Researcher: The target is an FAD-binding protein from Campylobacterales, possibly just one domain of it.

Target sequence: MFEKYDALIPQGVIFNLKEIEEMKILKVDMAKKLIYNNEIEVVKIGKKIHISRTELIRFLIVNTIMADETKGELE

Starting antibody Fv, numbered sequentially along each chain: VH: QVQLQQSGPEVVKPGASVKMSCKASGYLFILHSMHWVRQKPGQGLDWIGYINPVIDKTDYDEKFKGKATLTSDTSTSTAYMELSSLRSEDTAVYYCARKEVLFQEDYGFAYWGQGTLVTVSS VL: DIVMTQSPDSLAVSLGERVTMNCKSSQSLLYSKDGKNYLAWYQQKPGQSPKLLIYWASTRESGVPDRFSGSGSGTDFTLTISSVQAEDVAVYYCQQDYKGYTFGGGTKLEIK

Modeller: Every structure and outcome here is a prediction, and none rests on a binding measurement.

Researcher: What does heavy-chain L28I+L31P+N52D with light-chain D97P do?

Modeller: It is expected to reduce affinity, and no reliable pose emerges. In the starting design, heavy-chain Leu28 rests against target Leu8 and Lys24, Leu31 meets target Leu60, and Asn52 hydrogen-bonds to target Asp68. Aspartate could repel Asp68, and prolines could distort the loops, although light-chain Asp97 only grazes the target. These effects cannot be separated.

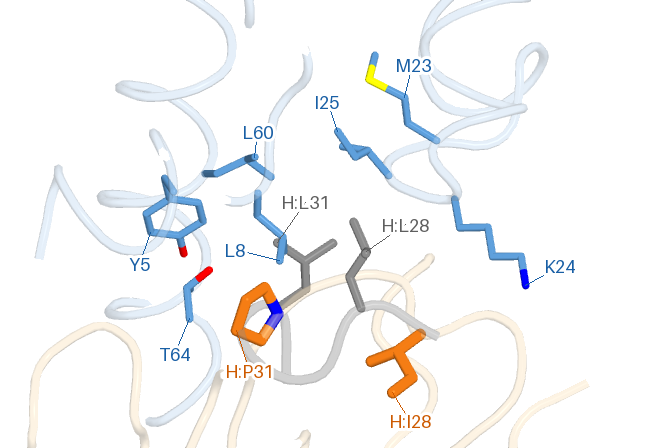
Heavy-chain L31P+L28I overlaid on the baseline pose near target Leu8, Lys24 and Leu60, with old side chains gray, new ones orange and target residues blue. Here and below, any dashes link polar atoms that lie close in one sampled model; the description keeps to bonds found in a majority of the models.

Researcher: And heavy-chain N52K+F103Y+E105A with light-chain Y98A?

Modeller: Predicted affinity is lower, with the binding mode uncertain. Heavy-chain Phe103 lies against target Leu26, Leu34, Phe59 and Asn63, a largely hydrophobic patch that may disfavor an added hydroxyl. Light-chain Ala98 lacks the ring that covers target Lys71 and Gly72. Heavy-chain Lys52 may be too long for the Asp68 bond, while Glu105 has no stable contact to lose.

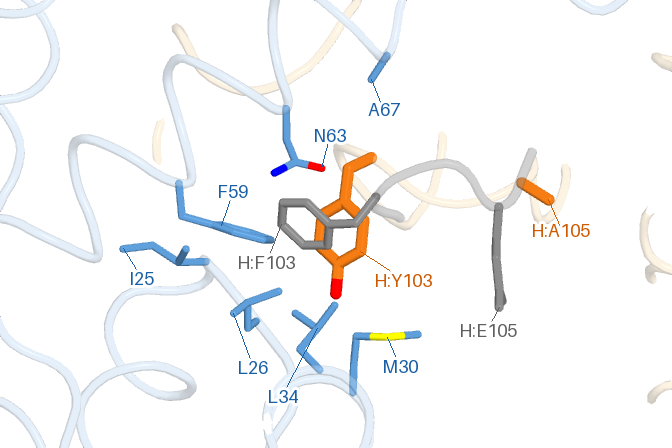
Heavy-chain F103Y+E105A near target Leu26, Leu34, Phe59 and Asn63.

Researcher: How does heavy-chain S33K with light-chain Y38N fare?

Modeller: The pair is predicted to be damaging, and cannot be placed reliably. Heavy-chain Ser33, in CDR-H1, hydrogen-bonds to target Asp68. Lysine has a complementary charge but may not fit where serine does. Light-chain Tyr38 also gives up the ring that leans on target Lys71.

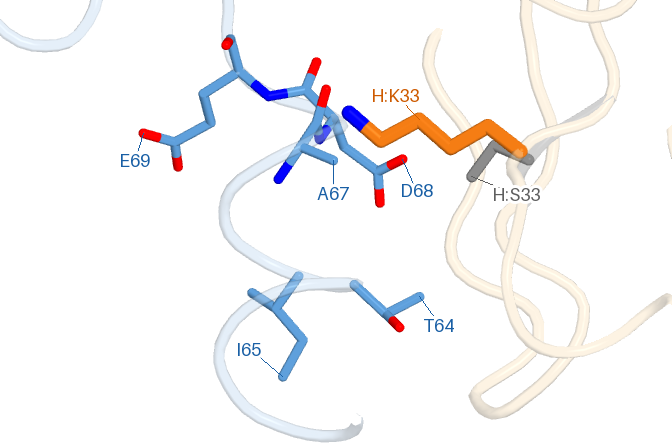
Heavy-chain S33K overlaid on the baseline pose near target Thr64, Ala67 and Asp68.

Researcher: What about heavy-chain N52Q with light-chain K99T?

Modeller: That is a predicted loss, without a dependable pose. Glutamine keeps the amide of heavy-chain Asn52, but its extra methylene could misalign the bond to target Asp68. Light-chain Lys99 only brushes the target, though its replacement may contribute too.

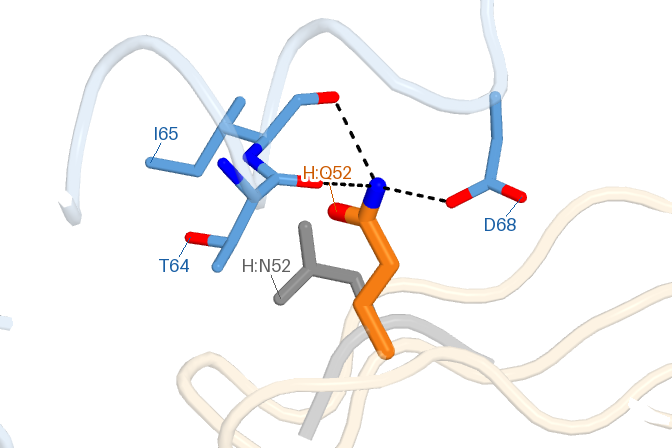
Heavy-chain N52Q near target Thr64, Ile65 and Asp68.

Researcher: What happens with heavy-chain G26R+K99R?

Modeller: It is predicted to be tolerated, with about the same affinity, and the baseline stays. Heavy-chain Gly26 has no lasting contact and Lys99 just skims target Ala67. Neither arginine engages the target steadily, which may explain the lack of effect.

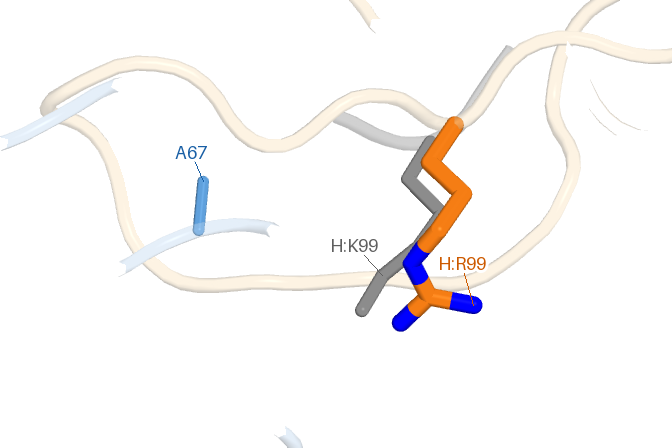
Heavy-chain K99R near target Ala67.

Researcher: And light-chain Y98F+G100L?

Modeller: This is expected to enhance affinity, and becomes the baseline. In CDR-L3, Phe98 loses the hydrogen bond to target Glu75 but keeps the packing and backbone bonds around Thr70, Lys71 and Gly72. Light-chain Leu100 retains the backbone bond to target Thr70 and adds packing against Glu73, a plausible but unisolated source of the gain. Elsewhere, heavy-chain Lys99 bonds to the backbone of target Ala67, while heavy-chain Asp59 comes close to the like-charged Glu73.

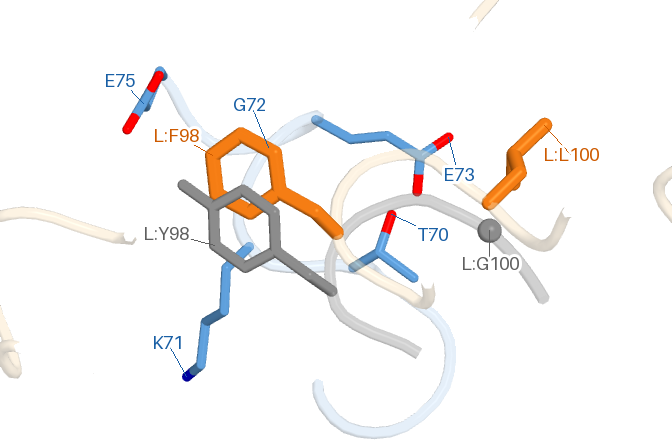
Light-chain Y98F+G100L beside target Thr70, Lys71, Gly72, Glu73 and Glu75.

Researcher: From there, what does heavy-chain N52K+P53L+F103R with light-chain F98Y give?

Modeller: A large predicted loss, with no trustworthy pose. Heavy-chain Asn52 bonds to target Asp68 and the Pro53 backbone bonds to Lys4, so both replacements could unsettle CDR-H2. Heavy-chain Phe103 only grazes target Asn63 in this baseline, but arginine would bring charge near the hydrophobic patch. Light-chain Tyr98 simply restores the starting residue.

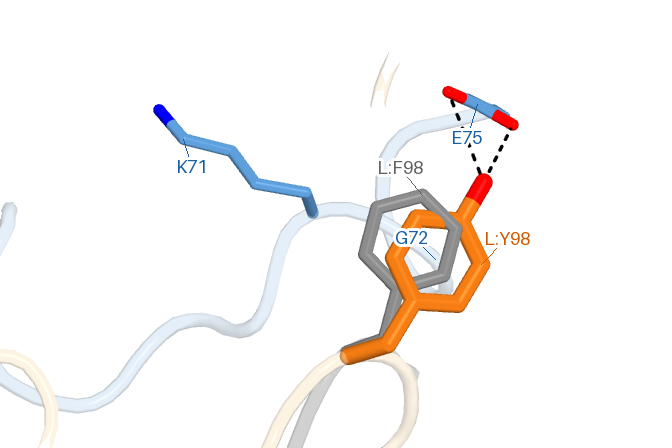
Light-chain F98Y beside target Lys71, Gly72 and Glu75.

Researcher: How about heavy-chain L31V+F103E with light-chain F98Y+L100G?

Modeller: Predicted affinity is much lower, and the pose is unresolved. The light-chain replacements undo the earlier gain, removing the leucine that meets target Glu73. Heavy-chain Val31 may fall short of target Leu60, and Glu103 would put another charged group near the hydrophobic patch.

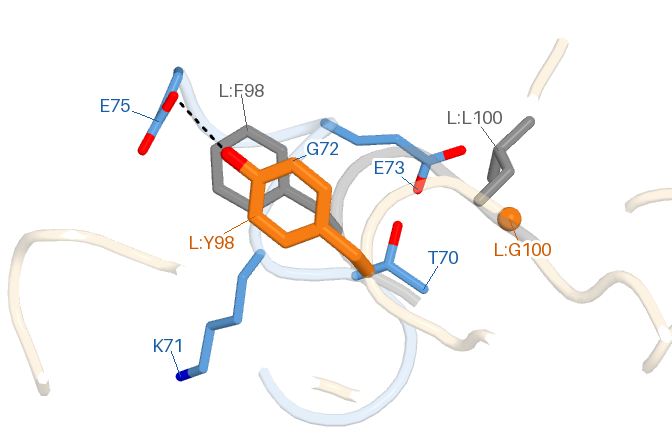
Light-chain F98Y+L100G beside target Thr70, Lys71, Gly72 and Glu73.

Researcher: And heavy-chain S33H+Y50R+I55F+D106M?

Modeller: It is predicted to be severely damaging, leaving no clear binding mode. Heavy-chain Ser33 bonds to target Asp68 and Tyr50 lies against it. Histidine and arginine can pair with a carboxylate, but may crowd this one. Heavy-chain Phe55 adds bulk where isoleucine meets target Met1 and Ile65, while Asp106 has no steady contact.

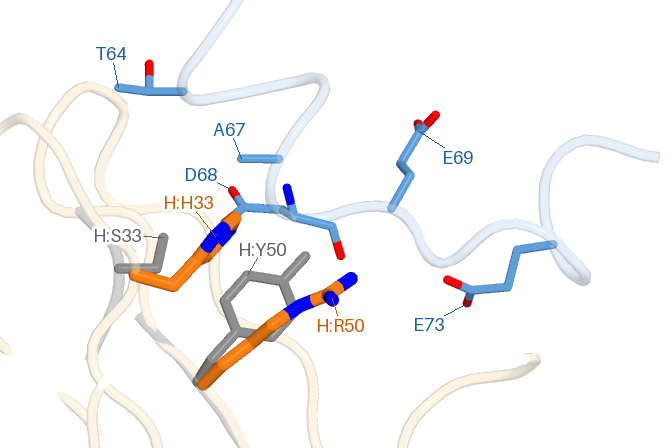
Heavy-chain Y50R+S33H overlaid on the baseline pose near target Thr64, Ala67 and Asp68.

Researcher: What follows from heavy-chain D56T+L102Y+F103L with light-chain Y38D?

Modeller: A large predicted gain, and this variant becomes the baseline. In CDR-H3, Leu102 had no steady contact in the previous baseline, whereas Tyr102 covers target Leu26, Met30, Leu34 and Phe59. Heavy-chain Leu103 settles against target Glu39, Phe59, Val62, Asn63 and Met66, with a backbone hydrogen bond to Asn63. An aromatic followed by an aliphatic side chain seems to fit this surface well. Light-chain Asp38 stays against target Lys71 and adds a salt bridge.

Heavy-chain Thr56 gives up the salt bridge to target Lys4, and nearby contacts with Met1, Lys4 and Tyr5 go too. However, heavy-chain Leu31 picks up target Tyr5 and Ile25, and Asn52 bonds to the Thr64 backbone. The credit belongs to the combination.

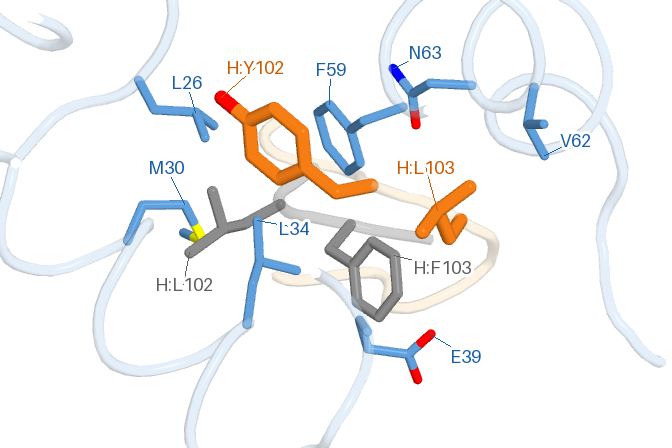
Heavy-chain F103L+L102Y, with the old binder overlaid on the new pose, near target Leu26, Met30, Leu34, Phe59 and Asn63.

Researcher: What does heavy-chain N52G+Y102I do to that baseline?

Modeller: It is expected to reduce affinity sharply, and the pose becomes uncertain. Heavy-chain Gly52 has no side chain to bond with target Thr64 or Asp68. Ile102 is hydrophobic, but probably cannot span the patch as the ring does.

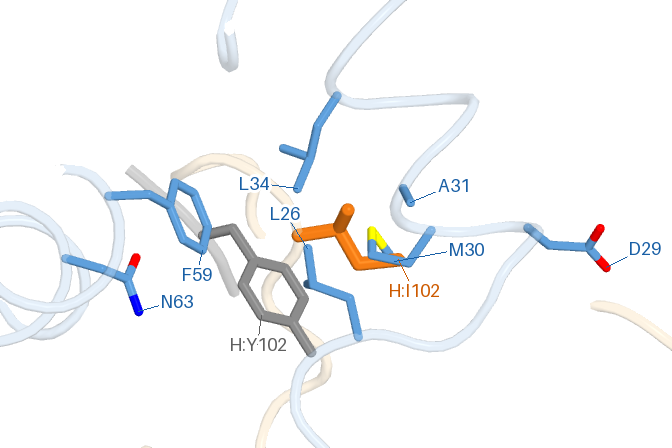
Heavy-chain Y102I overlaid on the baseline pose near target Leu26, Met30, Leu34 and Phe59.

Researcher: And heavy-chain L28F+Y102L+L103Y with light-chain L100G?

Modeller: Predicted affinity is far lower, with no reliable placement. Swapping the heavy-chain tyrosine and leucine preserves composition, but probably mismatches each with its part of the target. Heavy-chain Phe28 may also crowd target Leu8 and Lys24, and light-chain Gly100 has no side chain to rest on Glu73.

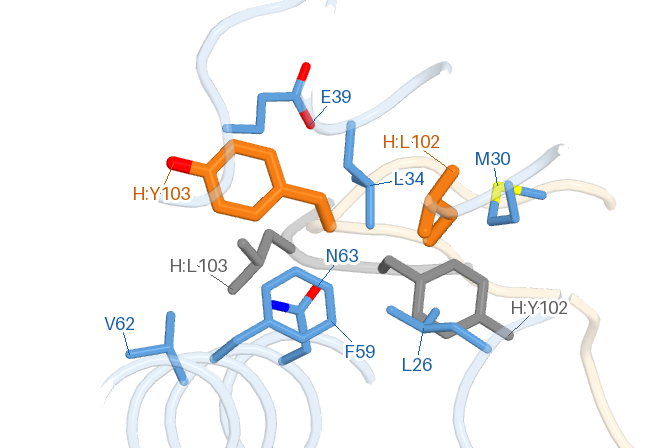
Heavy-chain L103Y+Y102L near target Leu26, Leu34, Phe59, Val62 and Asn63.

Researcher: What about heavy-chain Y27W+L28M+S33N+Y111W?

Modeller: This is a large predicted loss, without a credible pose. Heavy-chain Asn33 may disturb the serine's bond to target Asp68, and Trp111 lacks the hydroxyl that could account for the bond to target Lys27. Heavy-chain Met28 reshapes the contact with target Leu8 and Lys24, while Tyr27 only skims Lys24. No single cause can be picked out.

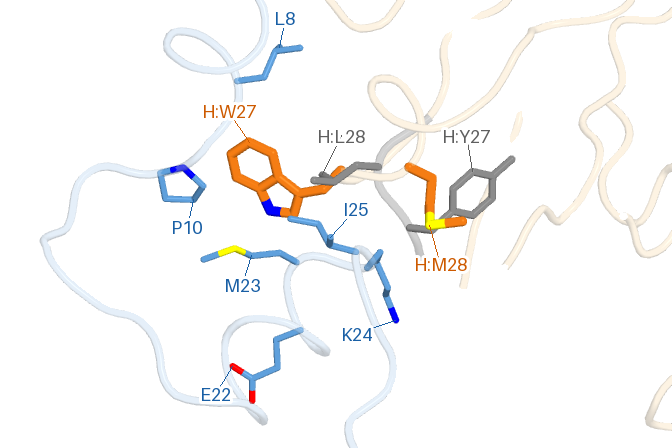
Heavy-chain L28M+Y27W near target Leu8, Met23 and Lys24.

Researcher: How does light-chain F98Y+K99S fare?

Modeller: It is predicted to be highly damaging, and its pose is unclear. Light-chain Phe98 lies along target Lys71 and Gly72, and Lys99 now rests on Gly72, a contact serine may be too short to keep. Tyrosine was accommodated in the starting design, so the contacts do not fully explain a drop this large.

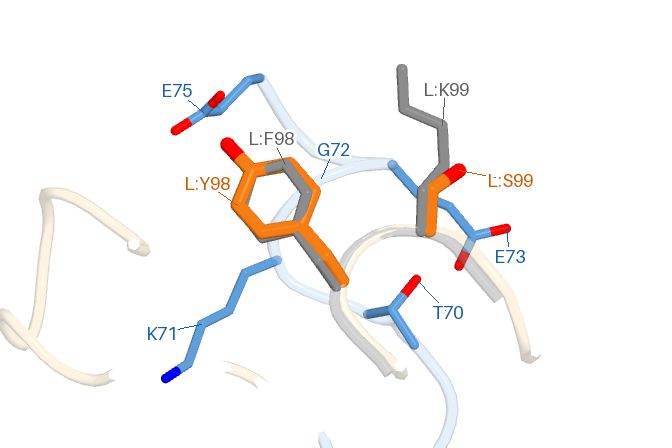
Light-chain F98Y+K99S overlaid on the baseline pose near target Lys71, Gly72 and Glu73.

Researcher: And heavy-chain Y102F with light-chain Y31M?

Modeller: The pair is expected to reduce affinity greatly, with no dependable pose. Heavy-chain Phe102 keeps the ring for the hydrophobic patch and loses only a hydroxyl, which has no evident bonding partner on the target. Light-chain Met31 removes a ring lying against target Lys71. Either could matter, so the hydroxyl's role stays open.

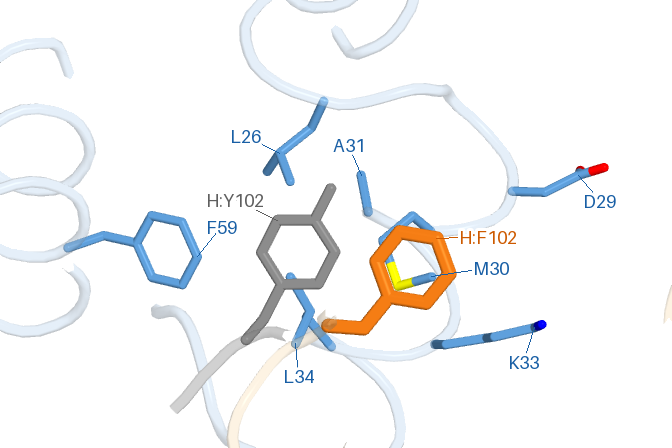
Heavy-chain Y102F overlaid on the baseline pose near target Leu26, Met30, Leu34 and Phe59.

Researcher: Which design is best overall?

Modeller: The one carrying heavy-chain D56T+L102Y+F103L and light-chain Y38D+Y98F+G100L. Its predicted affinity is much higher than at the start, and its modelled interface is moderately confident.

Final sequence: VH: QVQLQQSGPEVVKPGASVKMSCKASGYLFILHSMHWVRQKPGQGLDWIGYINPVITKTDYDEKFKGKATLTSDTSTSTAYMELSSLRSEDTAVYYCARKEVYLQEDYGFAYWGQGTLVTVSS VL: DIVMTQSPDSLAVSLGERVTMNCKSSQSLLYSKDGKNDLAWYQQKPGQSPKLLIYWASTRESGVPDRFSGSGSGTDFTLTISSVQAEDVAVYYCQQDFKLYTFGGGTKLEIK

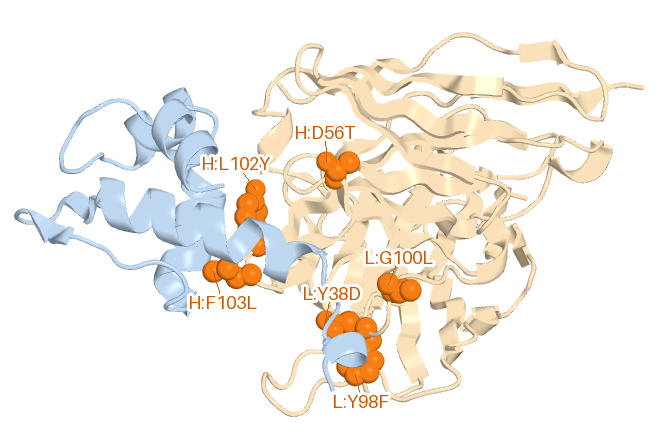
The whole final complex, with the target pale blue, the binder pale orange and side chains that differ from the start as orange spheres.

Researcher: So what does this target want from a binder?

Modeller: The predictions favor heavy-chain Tyr102 over target Leu26, Met30, Leu34 and Phe59, with aliphatic Leu103 beside Val62, Asn63 and Met66. Heavy-chain Leu28 and Leu31 cover the surface around target Leu8, Ile25 and Leu60. At target Asp68, they favor the compact hydrogen-bond donors heavy-chain Ser33 and Asn52, flanked by Tyr50. Target Lys71 suits the ring of light-chain Tyr31 and the acids Asp34 and Asp38. Light-chain Phe98, Lys99 and Leu100 follow target Thr70 to Glu73 through backbone bonds and packing.

The predictions disfavor variants that enlarge or charge heavy-chain positions 33 and 52, charge position 103, remove the ring at 102, or shorten light-chain Lys99 or Leu100. Because replacements always came in groups, each preference is an inference.